Variants of an antibody Fv against Pcc1

The target is the KEOPS complex subunit Pcc1 from Sulfolobaceae: MNITVEITYDTNYAKEISNSINVDNIDIPKGMNIDISHKENKIIIKISMEITEPRNVLTLRNTVDEILQHISTIEKTLTKLSP

The starting Fv, numbered sequentially along its heavy (H:) and light (L:) chains, is: VH: QVQLQQSGPRLVRPSQTLSLTCAISGDSVSNSDEAWSWIRQSPSRGLEWLGRTYYKSRWRNDYAVSVKSRITVNPDTSRNQFTLQLNSVTPEDTALYYCARIAGLPSTFLIDYWGQGTLVTVSS VL: QSALTQPASVSGSPGQSITISCTGTSSDVFGGDAVTWYQQHPDKAPKVLLGYVDKRATGVSSRFSGSKSGNTASLTISGLQAEDQADYHCSSAAGTRSGVFGGGTKLTVL

Computed backbone of the complex, before any changes:
């Protein structure tokens, strides 16, 4: 069974963050695909993963949490640069 | 205001270990929004990032391929410091060494605070 | 050879505009907008000017601006002043969790 999760994140820095986030700093599990893009003031994150056992759902949740943490960190840095 | 104050010896003999310390004020070495790096500068090589330590759920390290086999960067949370150890030095390791903070994630590679610099000479 | 190529030197007269280029040599460098510019005066540590291509650090004059097209980032200094005479460095993330600097550009104000 394949599951796709789509998350939108509202930010005035949607372009800068989506272009700057480096998924290589995220431990991407086998069988997972991540697509990060932007539209207007939203970052759009699409994560797809094959679910073959219950622990895969936990892996998906942990990956989402890590991506959101990265976005928040970049947003804080951009705020420091543009007072 | 963040300040980085470096200390350590300025003369090191070939084959020995270069050890430098960077003391942090105005921030914490365990601040998970930042990474703590060593960079060096020489006339022949320009600026060269060496490695970093940072806390994201656990302590992590990233090292430049050119020094990966010889380098260790460690945090010291009790003294709010971080250190550089570079083993088996040669005269080619002679450089001006900086400690630095990388703002945001390490992948952004944005260095917003630098130490004062320490000129280290490797010579017999 | 550096993965980021900068001209060795540029020069300009007070009041003019100059541009310093920083070109990545492979698509693995400049894969994103993590381009940073630094100013370094003699005997001093570098200081960040711009991050994320064009975002000025706190206290940096609006005379400093940045852009990026393809694998080339540019720093532009308008209204050139004597105090702008310095070395200028670009940097980028490179490969897995690593970073690289350009070779540096010496700006001379005539």
């Amino acid at each position: 069974m394949n599951i796709t999760v789509e998350i939108t994140y509202d930010t005035n820095y949607a372009k800068e963050i989506s272009n700057s986030i480096n998924v290589d700093n995220i431990d991407i599990p086998k069988g997972m695909n991540i697509d990060i893009s932007h539209k207007e003031n939203k970052i759009i994150i699409k994560i797809s993963m094959e679910i073959t056992e219950p622990r895969n759902v936990l892996t998906l949740r942990n990956t989402v949490d890590e991506i959101l943490q990265h976005i928040s960190t970049i947003e804080k840095t951009l705020t420091k640069l543009s007072p | 205001q963040v300040q980085l104050q470096q200390s350590g010896p300025r003369l090191v003999r070939p084959s020995q270990t270069l050890s430098l310390t960077c003391a942090i004020s105005g921030d914490s070495v365990s601040n998970s929004d930042e990474a703590w790096s060593w960079i060096r500068q020489s006339p022949s090589r320009g600026l060269e990032w060496l490695g970093r330590t940072y806390y994201k759920s656990r302590w992590r390290n990233d090292y430049a391929v050119s020094v990966k086999s010889r380098i260790t960067v460690n945090p010291d949370t009790s003294r709010n410091q971080f250190t550089l150890q570079l083993n088996s030095v040669t005269p080619e390791d002679t450089a001006l060494y900086y400690c630095a903070r990388i703002a945001g994630l390490p992948s952004t590679f944005l260095i917003d605070y630098w130490g004062q610099g320490t000129l280290v000479t490797v010579s017999s | 050879q550096s993965a980021l190529t900068q001209p060795a030197s540029v020069s300009g007269s007070p009041g003019q505009s100059i541009t310093i280029s920083c070109t990545g040599t492979s698509s693995d460098v400049f894969g994103g907008d993590a381009v940073t510019w630094y100013q370094q005066h003699p005997d001093k540590a570098p200081k960040v000017l711009l991050g994320y291509v064009d975002k000025r650090a706190t206290g940096v004059s609006s005379r400093f601006s940045g852009s990026k097209s393809g694998n080339t980032a540019s720093l532009t200094i308008s209204g050139l002043q004597a105090e702008d005479q310095a070395d200028y460095h670009c940097s980028s993330a490179a490969g897995t969790r690593s970073g690289v600097f350009g070779g540096g550009t010496k700006l001379t104000v005539l």

All structures and binding outcomes here are computed predictions, not measurements.

In the first trial, the modeled complex suggests that H:D33→E/L:T58→S leaves binding about the same as in the starting design, which remains the reference, or best design so far. The longer acid in CDR-H1 keeps the packing and salt bridge with target K76 (target residues carry no prefix). In CDR-L2, serine loses the threonine's hydrogen bond to the K80 backbone, at no apparent net cost.

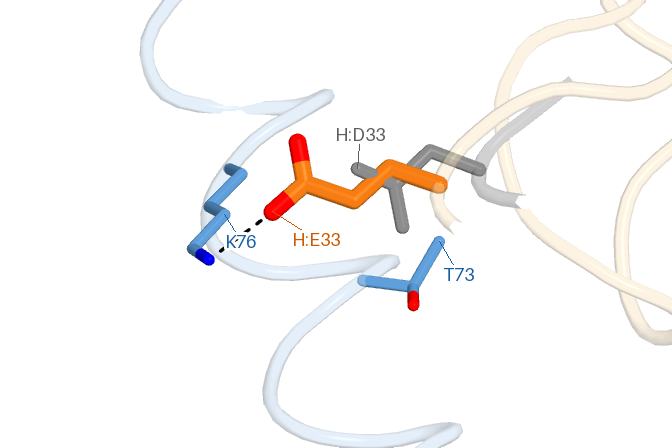
H:D33→E is shown near T73 and K76, with the old side chain gray, the new one orange and target residues blue. These views use one predicted model apiece and draw its polar contacts as dashes; the description keeps to bonds found in a majority of the models.

H:D33→I is expected to lower affinity for the target. Isoleucine has no charge with which to replace the aspartate's salt bridge to K76. This is a plausible cause, although the variant cannot be placed reliably enough to read its contacts.

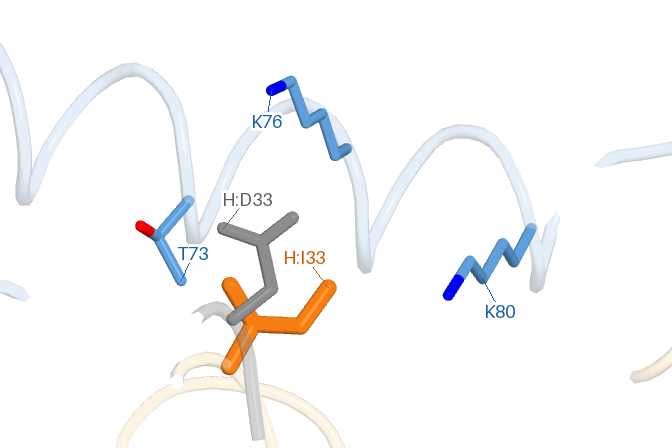
H:D33→I is shown with target T73, K76 and K80.

When H:S107→Y/L:A57→V is applied, predicted binding stays about level, and the reference stands. In CDR-H3, the serine's contact with N22 gives way to tyrosine packing against N25, H70 and I74, while valine in CDR-L2 rests on L81, which alanine only grazes. These gains may be offset as H:L105 loses H70 and I74 and L:Y52 loses L81.

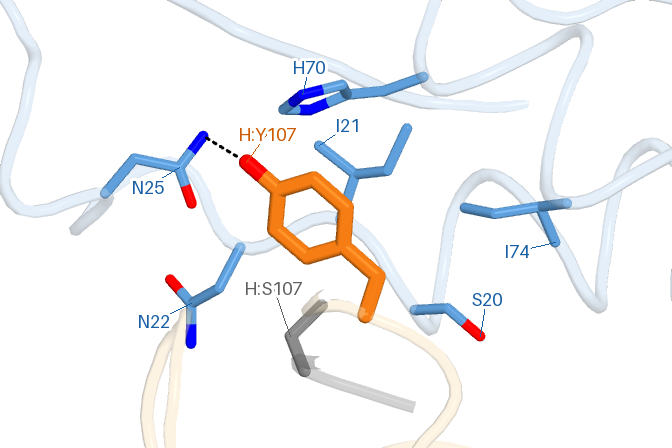
H:S107→Y is shown with target N22, N25, H70 and I74.

The H:S107→A variant is predicted to bind about as well as the reference and is not retained. Alanine lies against S20 instead of N22, suggesting that the serine hydroxyl contributes little.

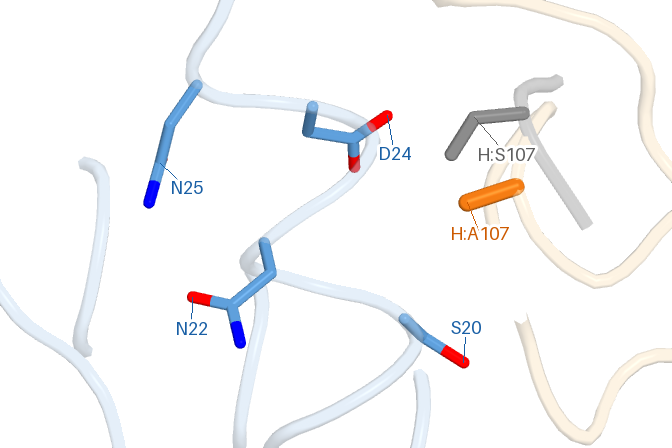
H:S107→A is shown with target S20, N22, D24 and N25.

The modeled complex suggests that L:A34→L tightens binding, and this variant becomes the reference. Both CDR-L1 side chains only brush S20, so local contacts do not explain the gain. Elsewhere, L:R56 forms a backbone-to-backbone hydrogen bond with S82, while H:L110 leaves L81 and L:Y52 leaves I74, which may reflect a small shift in how the Fv sits.

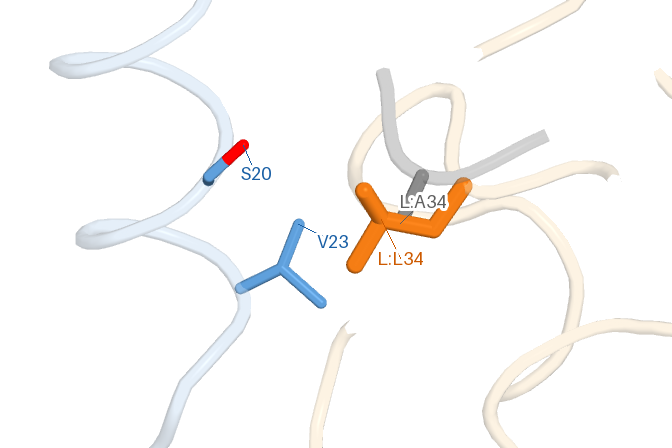
L:A34→L is shown with target S20 and V23.

H:S57→T is expected to leave affinity essentially intact, and serine stays. This CDR-H2 serine has no stable contact with the target, and the added methyl group brings only a glancing approach to Q69.

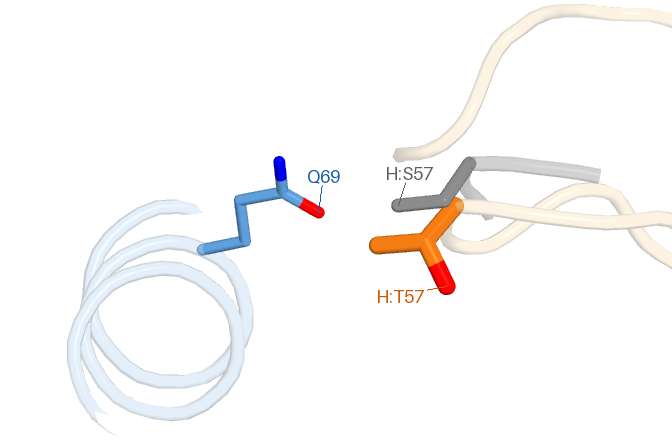
H:S57→T is shown with target Q69.

When H:S107→A is applied to the current reference, predicted binding holds roughly steady, and the change is not kept. Serine makes no lasting contact in this background, whereas alanine packs against V23 and D24, and L:Y52 gains a hydrogen bond to S20. The added contacts bring no evident benefit.

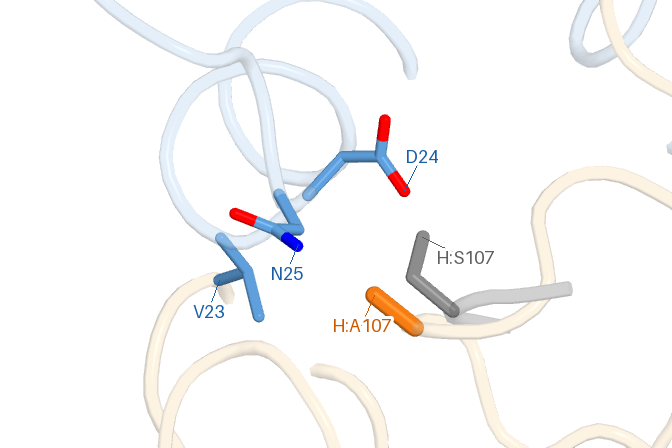
H:S107→A is shown with target V23, D24 and N25.

The L:K55→D variant is predicted to be a far weaker binder than the reference. The CDR-L2 lysine forms a salt bridge with E16 and lies against L81. The variant's placement is uncertain, but aspartate would probably repel E16 and offers little hydrocarbon to cover L81.

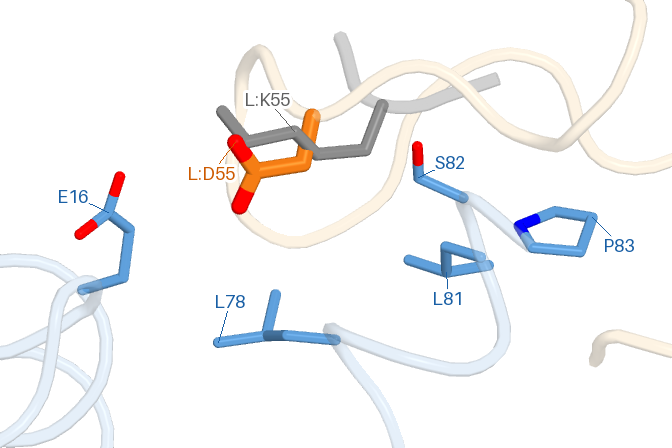
L:K55→D is shown with target E16, L78 and L81.

The modeled complex suggests that H:S57→K does not appreciably alter binding, so the reference stands. Where serine has no steady partner, lysine reaches toward N62, E66 and Q69 but only skims them, forming no salt bridge with the nearby acid.

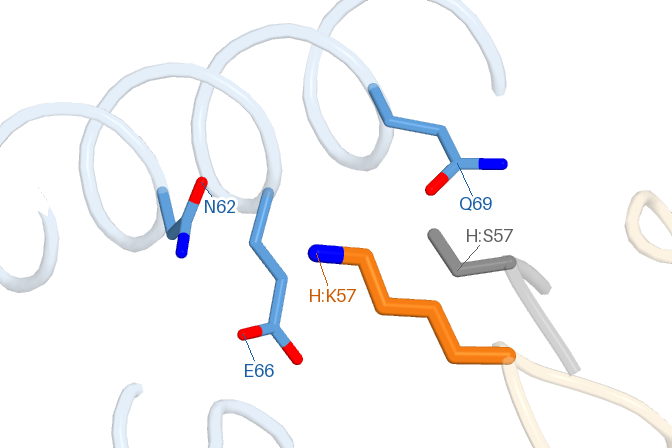
H:S57→K is shown with target N62, E66 and Q69.

H:R101→K is expected to leave affinity much as it is and is not adopted. The CDR-H3 arginine holds a positive charge close to that of K80, whereas lysine makes no consistent target contact. Easing this apparent repulsion seems to matter little.

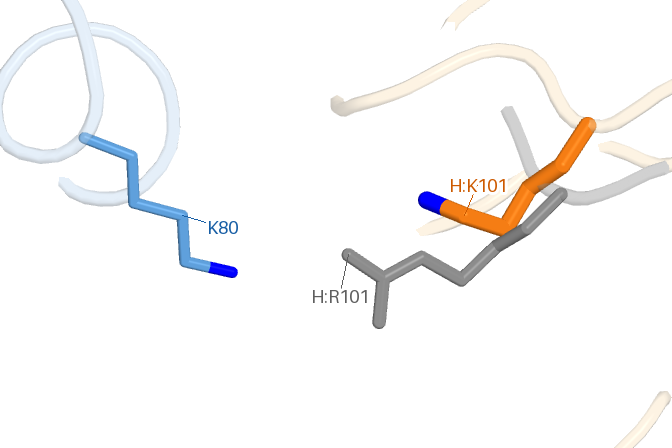
H:R101→K is shown with target K80.

When H:S107→R/L:Y52→N is applied, binding is predicted to weaken sharply. In the reference, H:S107 has no stable contact and L:Y52 packs against L78, but the variant yields no dependable arrangement for comparison. Loss of the aromatic ring, crowding by the arginine, or both could be responsible.

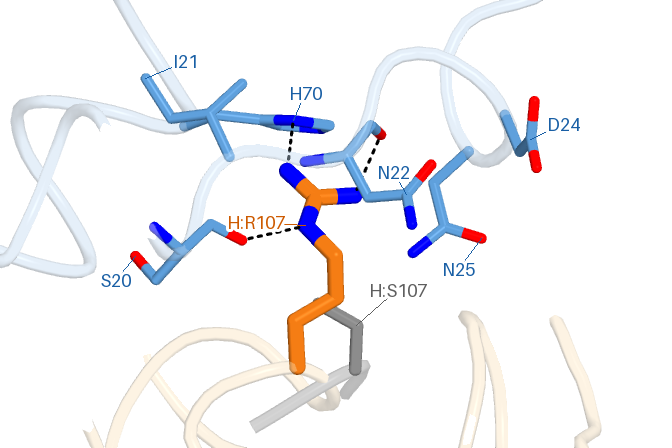
H:S107→R is shown with target S20, I21, N22, D24, N25 and H70.

The H:D33→W variant is a weaker predicted binder than the reference. Tryptophan still packs against T73 but gives up the aspartate's hydrogen bond to it and the salt bridge to K76. With glutamate tolerated and isoleucine also unfavorable, the position appears to need a negative charge.

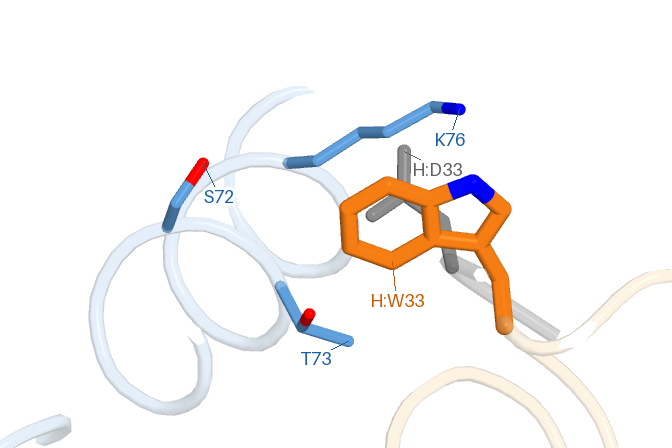
H:D33→W is shown with target S72, T73 and K76.

The modeled complex suggests that H:K56→R/L:L34→A loosens binding. In CDR-H2, arginine loses the lysine's hydrogen bond to T73 and merely grazes H70 and T73. The restored alanine has no steady contact, and the backbone bond between L:R56 and S82 disappears. New contacts of H:S107 with the S20 backbone, H:L110 with L81 and H:D112 with K80 do not compensate. The earlier gain from L:L34 implicates the reversion, but the arginine's share is unresolved.

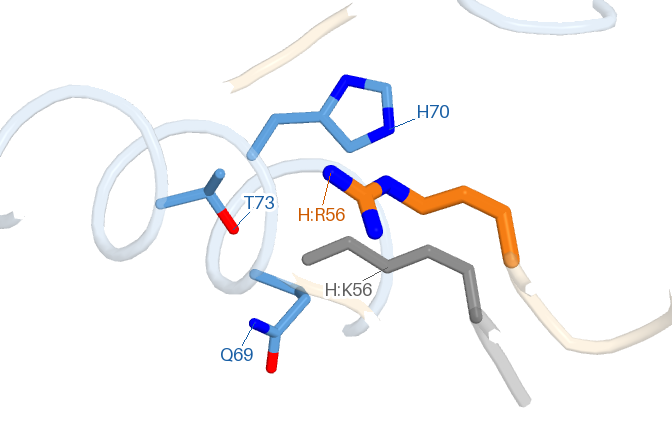
H:K56→R is shown with target Q69, H70 and T73.

L:R56→F is expected to raise affinity and is carried into the reference. This CDR-L2 position keeps its backbone hydrogen bond with S82 and now also packs against S82 and P83 at the end of the target chain. Aromatic rings pair well with proline, which may outweigh the loss of the hydrogen bond from L:T58 to the K80 backbone.

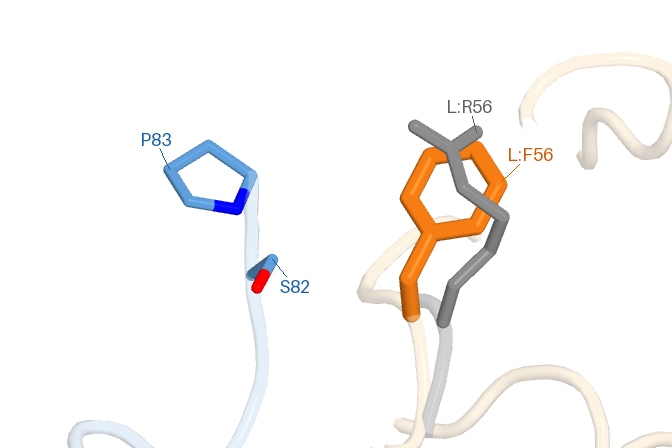
L:R56→F is shown with target S82 and P83.

When H:L105→A is applied, binding is predicted to strengthen, giving a new reference. The CDR-H3 leucine packs against H70, T73 and I74, whereas alanine scarcely reaches T73. However, H:P106 now meets H70, H:S107 meets I74 and H:K56 meets Q69, although L:T96 loses D24. The smaller side chain may let its neighbors settle against the target helix.

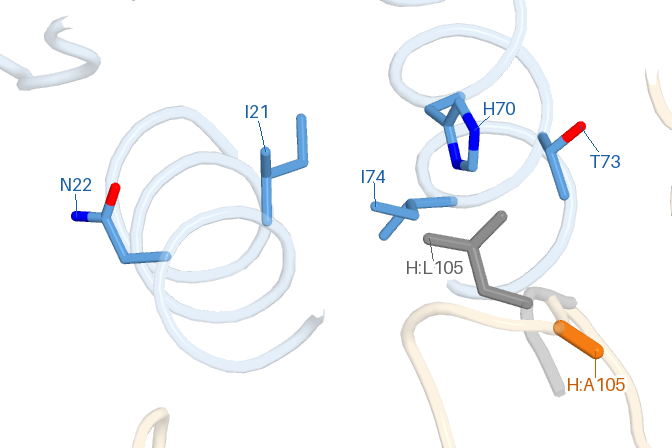
H:L105→A is shown with target H70, T73 and I74.

The L:G31→A/L:G32→R variant is predicted to be a stronger binder and replaces the reference. Both CDR-L1 glycines lightly touch V23, and L:G32 also brushes N19. Afterward, alanine has no stable contact and arginine packs against N19. H:P106 gains packing with N25, and L:T96 in CDR-L3 regains D24 and makes a backbone hydrogen bond to N25, while L:R97 loses its salt bridge to D27. Replacing the glycines may stiffen the loop, but neither change can be credited alone.

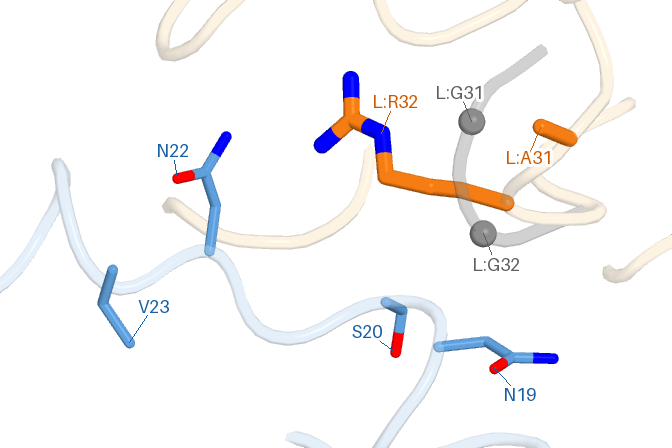
L:G31→A/L:G32→R is shown with target N19, S20, N22 and V23.

The modeled complex suggests that H:D112→Y loosens binding relative to the reference. The CDR-H3 aspartate has no steady contact, while tyrosine packs against K80 and hydrogen-bonds to it. H:A105 also gains I74, and H:S107 bonds to the S20 backbone. The cost may lie elsewhere, since H:D33 loses its packing and hydrogen bond with T73 and H:R60 loses its salt bridge to D27.

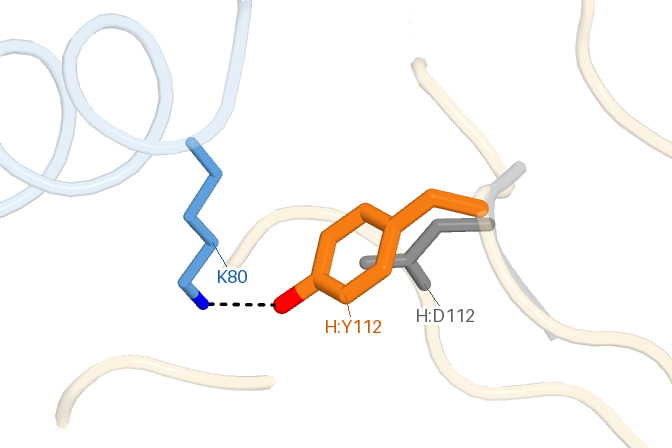
H:D112→Y is shown with target K80.

H:S107→A, made in this later background, is expected to leave affinity about the same, and serine is retained. Either residue packs against I74, so the hydroxyl again appears dispensable.

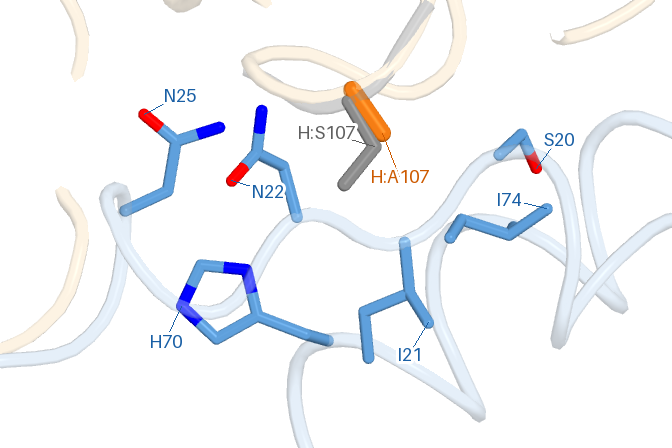
H:S107→A is shown with target S20, I21, N22, N25, H70 and I74.

The best design overall carries H:L105→A/L:G31→A/L:G32→R/L:A34→L/L:R56→F. It is predicted to bind far better than the starting design, and its interface is modeled with moderate confidence.

Its sequence is: VH: QVQLQQSGPRLVRPSQTLSLTCAISGDSVSNSDEAWSWIRQSPSRGLEWLGRTYYKSRWRNDYAVSVKSRITVNPDTSRNQFTLQLNSVTPEDTALYYCARIAGAPSTFLIDYWGQGTLVTVSS VL: QSALTQPASVSGSPGQSITISCTGTSSDVFARDLVTWYQQHPDKAPKVLLGYVDKFATGVSSRFSGSKSGNTASLTISGLQAEDQADYHCSSAAGTRSGVFGGGTKLTVL

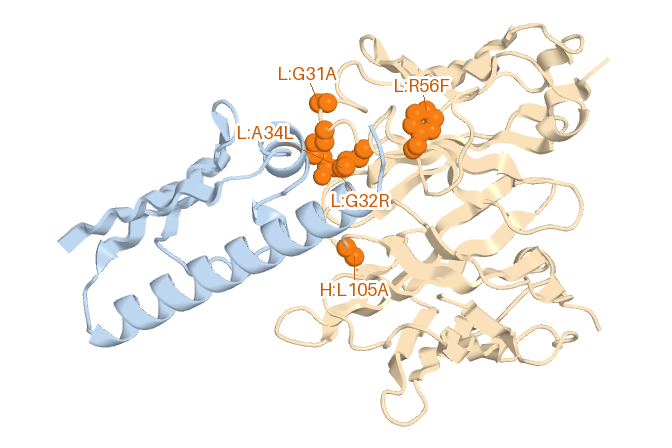
The final complex is shown with the target pale blue, the binder pale orange and the side chains that differ from the start as orange spheres.

Against Pcc1, the predictions favor complementary charges at H:33, where an acid pairs with K76, and at L:55, where lysine pairs with E16 and lies across L78 and L81. They also favor phenylalanine at L:56 against S82 and P83, a small residue at H:105 beside the helix bearing T73, and leucine at L:34, which packs against S20 in the final model. L:A31 and L:R32 are supported only as a pair.

L:Y52, against E16, S20 and L78, and H:K56, hydrogen-bonded to T73, appear worth keeping, although neither is changed alone. The final model also has salt bridges from H:E34 to K80, H:R58 to D27 and H:R60 to D27 and E66, along with CDR-L3 contacts at D24 and N25, none of which is tested directly. H:57 tolerates threonine or lysine, H:101 lysine and H:107 alanine, all without predicted gain. The predictions disfavor hydrophobic residues at H:33, an acid at L:55, the H:S107→R/L:Y52→N combination, and tyrosine at H:112, whose new contacts come with the loss of polar interactions elsewhere.